The surface that this binder covers is a mixed patch: parts of two helices, a short piece of strand, and loops that bring charged side chains close to proline and other greasy residues. It belongs to a TIR domain-containing protein from Actinomycetes, and the sequence shown may be just one domain of it. The binder is an antibody Fv, a heavy-chain and a light-chain variable domain. Nothing here has been measured in a laboratory: the structures and the effects on binding are all computed.

Target sequence: EPYNSGWKDKVRTRIRRSDGVIVLVSKNSLTSDGQQWEVQCAREEDKPIQGIWAYRDDRTTLPGVSTVAWNDANIAGFIDSL

Starting binder: VH: QVQLQESGPGLVKPSETLSLTCTVSGGSIKIINLAWGWIRQPPGKGLEWIGSISYNGITYYNPSLKSRVTISVDTSKNQFSLKMNSMTAADTAVYYCARAWGGGNDDSDYFLQNDFDYWGQGTLVTVSS VL: QSALTQPPSVSGAPGQRVAISCTGSSANIGAGNWVHWYQQLPRTAPKLLIYGNNIRPSGVPDRFSGSQSGTSASLVITGLQPEDEADYFCQSGDNSLKAIVFGTGTKVTVL

This is the structural model for those sequences.
């Protein structure tokens, strides 16, 4: 199916305006073309990226994304680092 | 756009210590989930990872070099550095600094997954009396 | 001693397909550690070409593709161009060594 590149421009603009990006990581992330593109875009824009595991029993790794458990300390730590 | 530049002496005498600095411009060295690495390449040879330092100061070293390598960061100057003791002729190489994605903030081995997406231009270090 | 082995050289005519293997072990590629590829043009620094087995950074032509199976990985160049003449290195992490390792390198020659 044809892929509309207009959404990529909008996402890049949003990322450029942000201080950082949080990514919810699961097995579904490995097949999510949109999420993979967002991660690559944030990386190209030199924005901090923090992965957070969405589920207790899913410790999927993604290329270029350091991922930590979902808890208040880890999330606050990332936000405070911004 | 992030740029990395190596600086230091091009000539080192045998048994002495090599000291190199990598200056990062166009971005902060303290960005979360980044690490900063040193890689060398003897002339006409392949690449050898020397070590890396994560954004939170944790160091990882190639076990073959660990006894004589120290990597450090100076956030006030936006720089990271390499010291390598007891240099020999076998250490003659081009030394690169590089930015790595995937630095960790926990006790995992995430550094094993790092790729190096920006490299300095390299600096030749010759070990000769 | 390198934990990742590549053929020393491969060659092809313009427009053809070449493949570069990266052979590892159960301690690195076979453990599920990601494979990255670098292109090094003569007298230049390496440039990231592929990361995470098969992801192309922006600006890398789609004639470059990567794959991984078992304990090995492969970089494929289709539609070979004269500017692709370079050295190519794979990279992965090794769980036994607790070290990042680079492959032995492959020179691609365009005939």

Binder residues carry the prefix H: or L: for heavy or light chain, and each chain is numbered straight through from its first residue, not by an antibody scheme. Target residues are always named as the target's.

In the starting model, the heavy chain holds the target's charged residues. H:Arg99 forms a salt bridge with the target's Asp46, while H:Asp115 and H:Asp117 do the same with its Arg43. H:Ile31 and H:Ile32 cover the target's Pro48, Phe78 and Ser81. The light chain leans on the loop around the target's Leu62 and Pro63. Each mutant below is built on the best design so far, which at first is this starting binder.

Does H:Gly103Val compromise binding relative to the best design so far? H:Gly103 sits in CDR-H3, where its backbone hydrogen-bonds to the target's Ser66.

Prediction: No, it roughly matches it, and the best design so far stays as it is. H:Val103 keeps the same backbone hydrogen bond. A likely reason for the small effect is that this contact does not depend on a side chain, so adding a modest greasy one changes little.

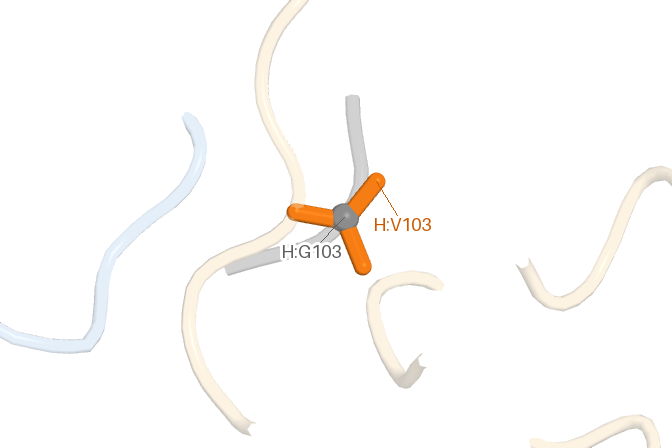
Close-up of H:Gly103Val, with the old side chain in gray and the new one in orange; target residues are blue in these views, but none is close enough to be drawn here. Each close-up shows one of several predicted models, with close polar atoms joined by dashes; the text goes by what most predictions agree on, which may be fewer bonds.

Explain what L:Ile55Asn does to the binding of the binder. L:Ile55, in CDR-L2, packs against the target's Pro63.

Prediction: It impairs binding, so the replacement is not kept. L:Asn55 only grazes Pro63, although L:Trp34 picks up packing on the target's Thr61. The probable reason is polarity: asparagine offers a proline surface less greasy contact than isoleucine does.

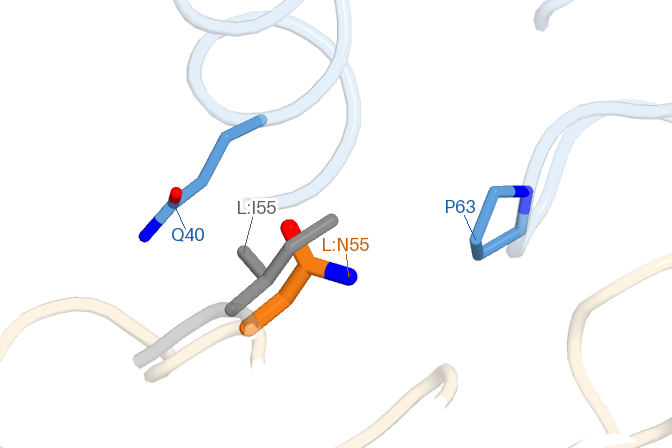
Close-up of L:Ile55Asn, with the target's Gln40 and Pro63.

Could L:Tyr51Phe, L:Gly52Asn and L:Ile55Val together weaken the interaction with the target? All three lie in CDR-L2. L:Tyr51 packs on the target's Arg43 and Pro63, L:Ile55 packs on Pro63, and L:Gly52 lightly touches that same proline.

Prediction: Yes, it likely weakens it by a wide margin, and the best design so far is unchanged. The model no longer places this mutant on the target with any confidence, so there are no new contacts to read. Nor can the loss be pinned on one of the three replacements.

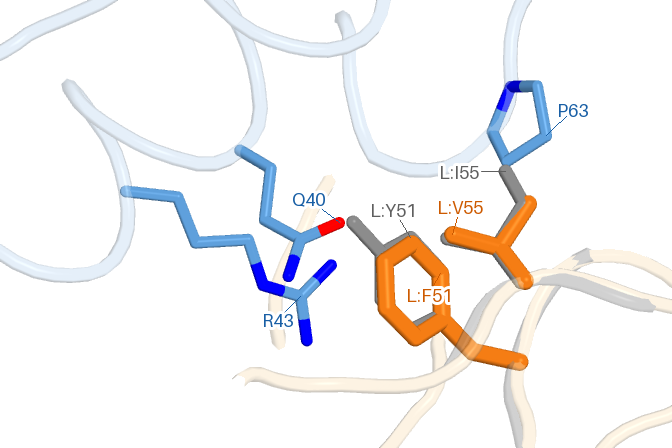
Close-up of L:Tyr51Phe and L:Ile55Val, laid onto the earlier design's pose, with the target's Gln40, Arg43 and Pro63.

Does H:Arg99Leu cost us anything in binding to the target? H:Arg99, in CDR-H3, forms the salt bridge with the target's Asp46.

Prediction: Yes, much of the binding is lost, and H:Arg99 stays. No reliable arrangement of the complex emerges with H:Leu99. The replacement stands alone, so the loss belongs to it, and the likely reason is charge: leucine cannot pair with an aspartate.

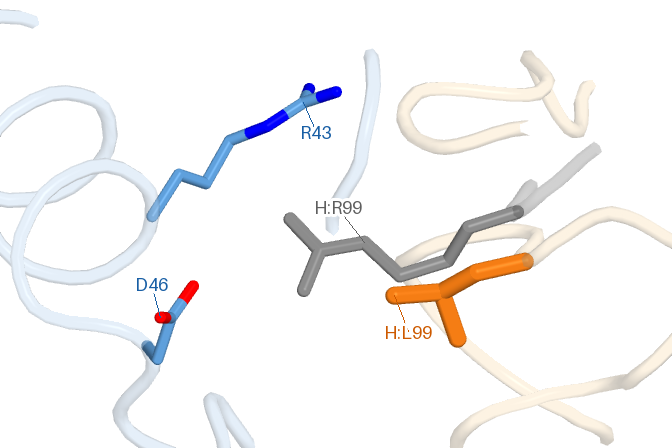
Close-up of H:Arg99Leu, with the target's Arg43 and Asp46.

Does the mutant carrying H:Asn33Asp, H:Gly104Asn and L:Tyr51His compromise binding relative to the best design so far? H:Asn33, in CDR-H1, uses its side chain to hydrogen-bond to the backbone of the target's Ile49, and it also packs on Ser66. H:Gly104 brushes Ser66, and L:Tyr51 packs on Arg43 and Pro63.

Prediction: Yes, it compromises it severely, and none of the three is carried forward. The model is unsure where this mutant would sit, so its contacts say nothing about the cause. The three replacements share the blame until something separates them.

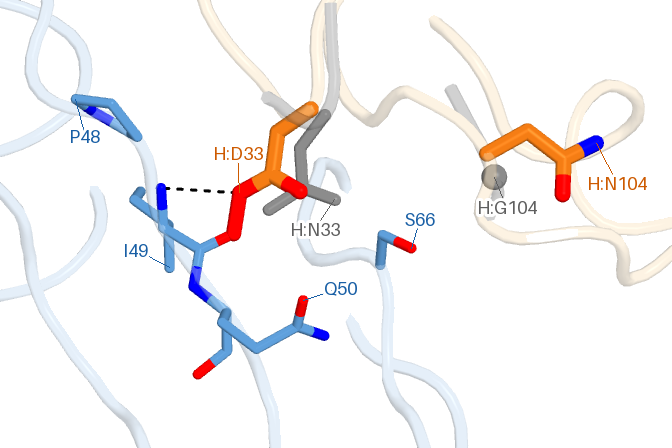
Close-up of H:Asn33Asp and H:Gly104Asn, with the target's Pro48, Ile49, Gln50 and Ser66.

Explain what H:Ile31Leu, H:Asp115Arg and L:Tyr51Phe, made together, do to the binding of the binder. H:Ile31 packs on the target's Pro48, H:Asp115 pairs with its Arg43, and L:Tyr51 packs on Arg43 and Pro63.

Prediction: They impair binding badly, and the best design so far stands. Again no dependable pose results. One suspicion rests on simple charge: H:Arg115 would put a positive side chain where a negative one had met the target's positive Arg43. The mutant does not isolate that effect, however.

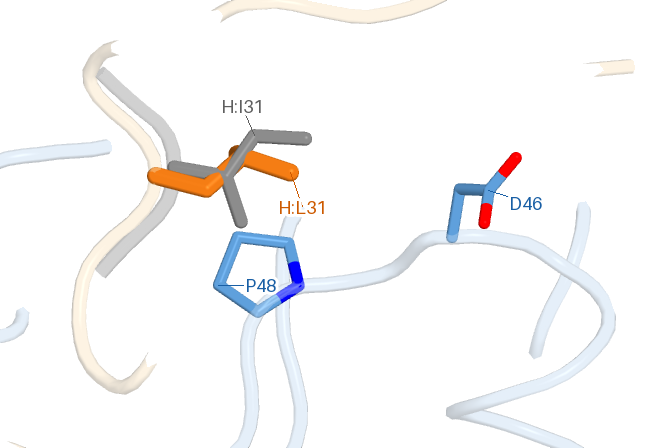
Close-up of H:Ile31Leu, laid onto the earlier design's pose, with the target's Asp46 and Pro48.

Could L:Tyr51Phe, now on its own, weaken the interaction with the target? The tyrosine packs on the target's Arg43 and Pro63, and the replacement removes only its hydroxyl group.

Prediction: Unlikely; it should stay about the same, and the tyrosine is retained. L:Phe51 packs on the same two residues, which suggests that the aromatic ring matters more here than the hydroxyl. It also makes this replacement an unlikely sole cause of the losses in the two earlier mutants that contained it.

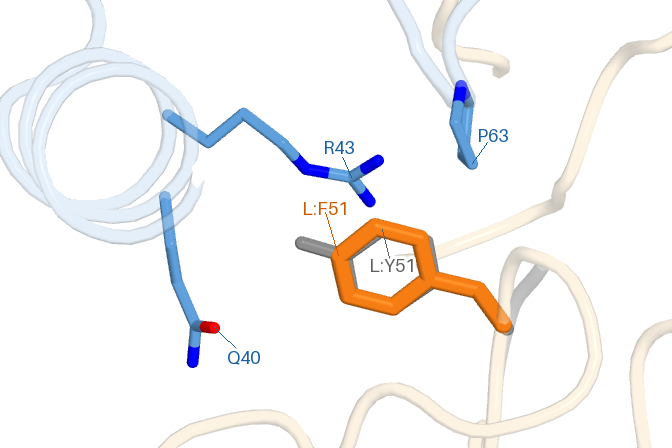
Close-up of L:Tyr51Phe alone, with the target's Gln40, Arg43 and Pro63.

Does L:Pro57Thr cost us anything in binding to the target? L:Pro57 is a framework residue at the rim of the interface, where it makes only slight contact with the target's Gln40.

Prediction: No real cost; binding holds at about the same level, and the proline remains. L:Thr57 touches Gln40 just as lightly, while the neighboring L:Ser58 gains packing on the target's Glu44. A position that contributes so little contact probably has little to lose.

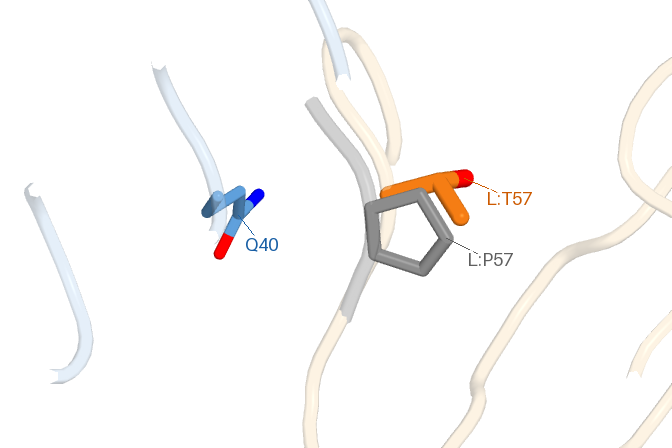
Close-up of L:Pro57Thr, with the target's Gln40.

Does H:Asn105Gly compromise binding relative to the best design so far? H:Asn105 lies in CDR-H3 and skims past the target's Gln50, Ser66 and Val68 without firm contact.

Prediction: No, it's an improvement, and H:Gly105 becomes part of the best design so far. The glycine itself makes only light contacts, now with the target's Trp53, Thr61 and Thr67. Its neighbors change more: H:Gly104 and H:Asp106 both gain backbone-to-backbone hydrogen bonds with Thr67. Losing a side chain may give the loop the freedom to settle this way.

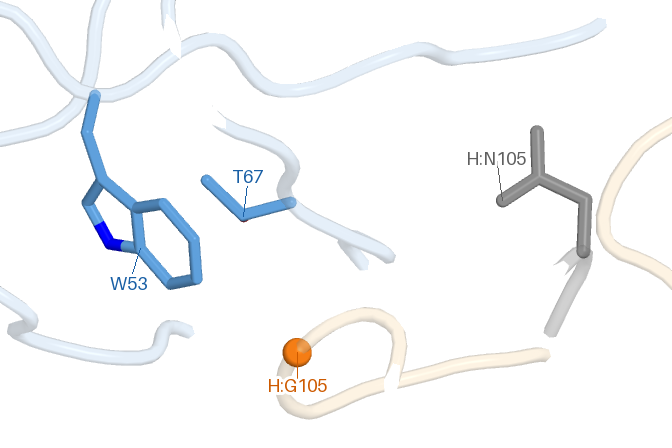
Close-up of H:Asn105Gly, with the old binder laid onto the new pose and the target's Trp53 and Thr67.

Explain what H:Gly103Gln, H:Asp106Arg and L:Tyr51Pro do together to the binding of the binder. H:Gly103 now lies lightly against the target's Leu62, Gly64, Val65 and Ser66. H:Asp106 shares a backbone hydrogen bond with Thr67 and packs on Val68, and L:Tyr51 still covers Arg43 and Pro63.

Prediction: They impair binding heavily, and all three are dropped. H:Gln103 and H:Arg106 keep no steady contact, and L:Pro51 merely touches Arg43. The hydrogen bond from H:Gly104 to Thr67 disappears too, though H:Tyr110 gains packing on Ser66. The larger side chains may crowd the loop, but the three effects cannot be separated.

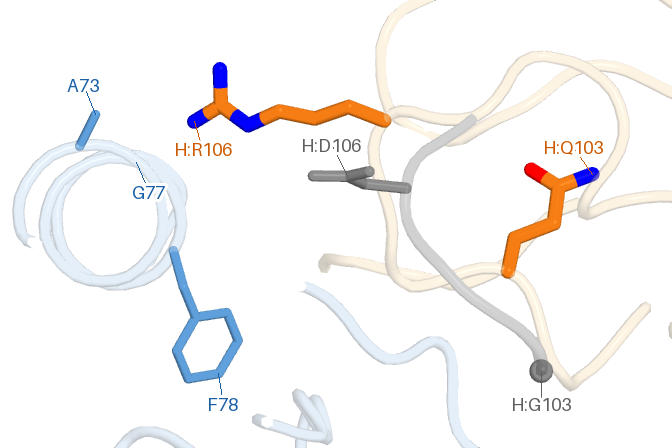
Close-up of H:Asp106Arg and H:Gly103Gln, with the old binder laid onto the new pose and the target's Ala73, Gly77 and Phe78.

Could L:Tyr51Asp weaken the interaction with the target? As before, the tyrosine's partners are the target's Arg43 and Pro63, and this time nothing else changes.

Prediction: Yes, it likely weakens it greatly, so L:Tyr51 stays. The complex cannot be placed with confidence. An acid might seem welcome beside a positive arginine, yet aspartate is small and has no ring. Since phenylalanine is tolerated here, the missing aromatic surface is the likelier reason.

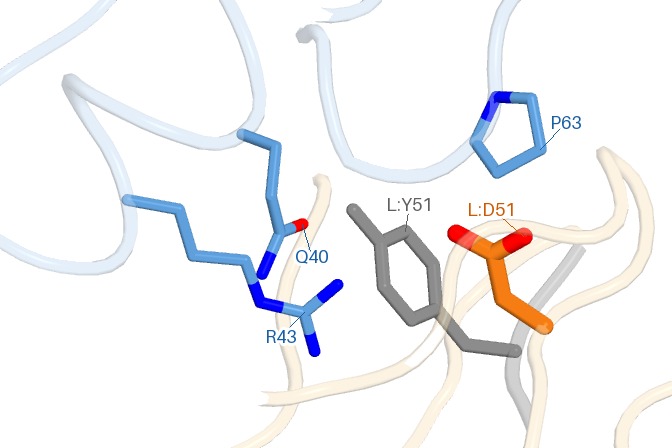
Close-up of L:Tyr51Asp, with the target's Gln40, Arg43 and Pro63.

Does combining H:Ile32Leu, H:Gly104Ser and L:Gly52Tyr cost us anything in binding to the target? H:Ile32 packs on the target's Pro48, Phe78 and Ser81. H:Gly104 holds its backbone hydrogen bond with Thr67, and L:Gly52 rests lightly near Pro63.

Prediction: Yes, a great deal of binding is lost, and the best design so far is kept. The model offers no trustworthy contacts for this mutant. H:Ile32Leu is a mild swap of one greasy side chain for another, but nothing here shows which replacement does the damage.

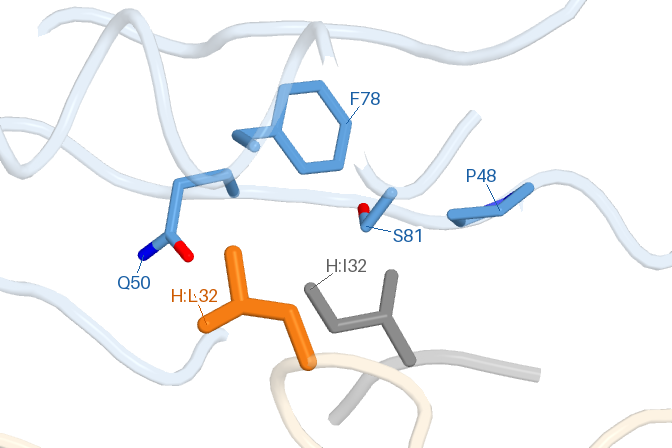
Close-up of H:Ile32Leu, with the target's Pro48, Gln50, Phe78 and Ser81.

Does the mutant with H:Leu34Ala, H:Tyr110Trp and L:Trp34Tyr compromise binding relative to the best design so far? H:Leu34 has no steady contact with the target, H:Tyr110 just reaches Ser66, and L:Trp34 packs on Leu62 and Pro63.

Prediction: No, it's an improvement, and all three replacements are carried forward. L:Tyr34 keeps the packing on Leu62 and Pro63 and adds hydrogen bonds to Thr61, while H:Trp110 now packs on Ser66. A tyrosine can pair a ring with a polar hydroxyl, which plausibly suits this loop. The gain still belongs to the trio, not to any one member.

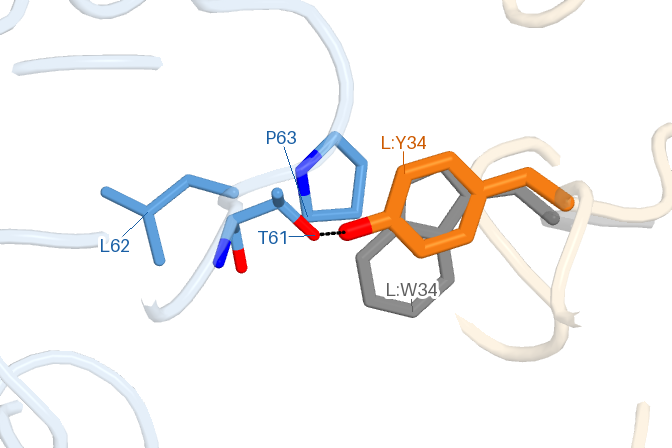
Close-up of L:Trp34Tyr, with the target's Thr61, Leu62 and Pro63.

Explain what H:Trp101Tyr, H:Trp110Leu and H:Asp115Glu do together to the binding of the binder. H:Trp101 packs on the target's Arg43 and Gly64 and hydrogen-bonds to the backbone of Gly64. H:Trp110 packs on Ser66, and H:Asp115 pairs with Arg43.

Prediction: They impair binding strongly, and none is adopted. H:Glu115 keeps the salt bridge, so a lost charge pair does not explain the result. H:Tyr101 still packs but lacks the hydrogen bond to Gly64, H:Leu110 only brushes Thr67, and H:Ile31 loses Pro48. Reduced aromatic surface is a reasonable suspect, not a proven one.

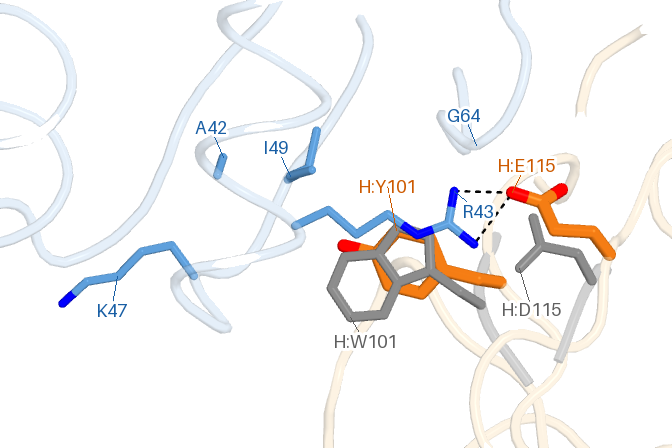
Close-up of H:Trp101Tyr and H:Asp115Glu, with the target's Ala42, Arg43, Lys47, Ile49 and Gly64.

Could H:Asn33Gln, L:Gly52Tyr and L:Ser58Gly together weaken the interaction with the target? H:Asn33 hydrogen-bonds to the backbone of the target's Ile49 and packs on that residue. L:Gly52 makes faint contact with Pro63, and L:Ser58 hydrogen-bonds to Glu44.

Prediction: Yes, it likely weakens it by a large amount, and the best design so far holds its place. No believable pose is available to show what replaces the old contacts. L:Gly58 has no side chain with which to hydrogen-bond, but that is only one of three changes.

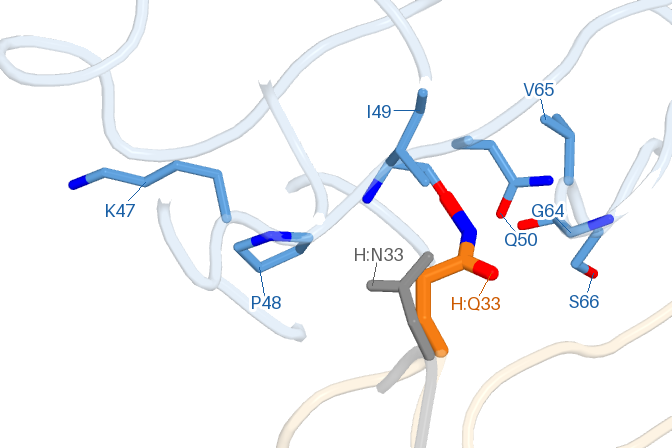
Close-up of H:Asn33Gln, with the target's Lys47, Pro48, Ile49, Gln50, Gly64, Val65 and Ser66.

Does H:Ser54Tyr cost us anything in binding to the target? H:Ser54 is in CDR-H2 and has no steady contact with the target.

Prediction: No, it gains binding, and the replacement is kept. H:Tyr54 does not settle against the target either. The one new contact is elsewhere, where H:Trp101 now packs on Asp46. The contacts therefore do not really explain the gain.

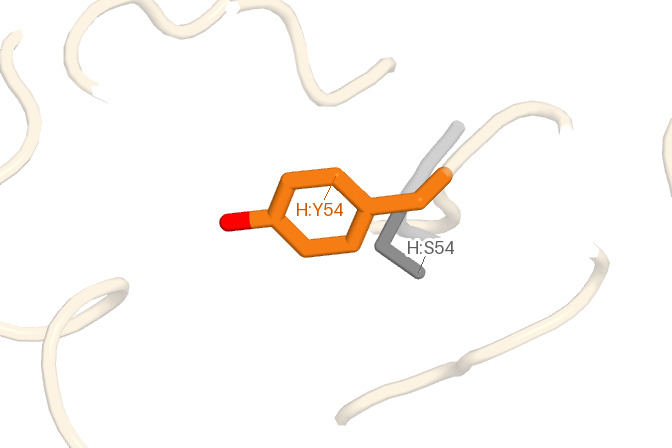
Close-up of H:Ser54Tyr, with no target residue close enough to be drawn.

This last mutant is the best design overall, and its predicted binding is far better than the starting binder's. It combines H:Leu34Ala, H:Ser54Tyr, H:Asn105Gly, H:Tyr110Trp and L:Trp34Tyr. Its modelled interface earns moderate confidence, not certainty.

Final binder: VH: QVQLQESGPGLVKPSETLSLTCTVSGGSIKIINAAWGWIRQPPGKGLEWIGSIYYNGITYYNPSLKSRVTISVDTSKNQFSLKMNSMTAADTAVYYCARAWGGGGDDSDWFLQNDFDYWGQGTLVTVSS VL: QSALTQPPSVSGAPGQRVAISCTGSSANIGAGNYVHWYQQLPRTAPKLLIYGNNIRPSGVPDRFSGSQSGTSASLVITGLQPEDEADYFCQSGDNSLKAIVFGTGTKVTVL

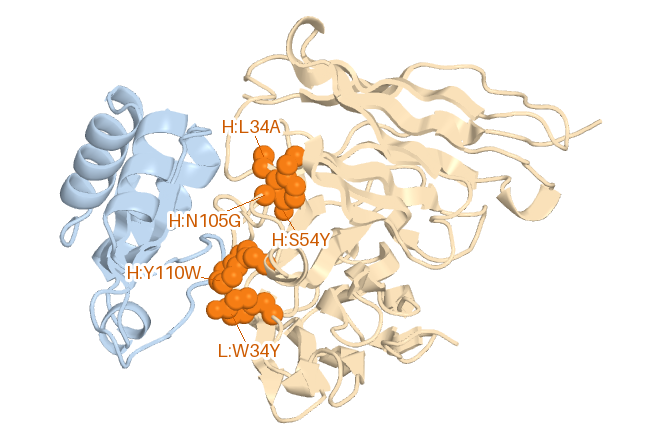
The whole final complex, with the target in pale blue, the binder in pale orange, and the side chains that differ from the start as orange spheres.

What, then, does this target want from a binder? The predictions favor matching its charges first. A positive side chain at H:99 faces the target's Asp46, and leucine there is costly on its own. Acids at H:115 and H:117 face Arg43. Arginine at H:115 appears only in a failing combination, and glutamate keeps the salt bridge in another, so neither is judged alone; H:117 is never varied.

They also favor an aromatic ring at L:51, over Arg43 and Pro63. Phenylalanine serves about as well as tyrosine, while aspartate alone does badly. At L:55 a greasy side chain suits Pro63 better than asparagine. Tyrosine at L:34 and tryptophan at H:110 look promising along the loop from Thr61 to Ser66, though their gain arrives together with H:Leu34Ala. Tryptophan at H:101 and the isoleucines at H:31 and H:32 are sensible to keep, but their replacements are tested only in groups.

In CDR-H3, glycine at H:105 is favored by itself. Valine is tolerated at H:103, whereas bulkier or polar replacements at H:103 and H:104 occur only in failing groups. The same caution covers L:52 and H:Asn33, whose side chain reaches the backbone of Ile49. Finally, tyrosine at H:54 is favored without touching the target, a reminder that contacts alone do not account for every predicted gain.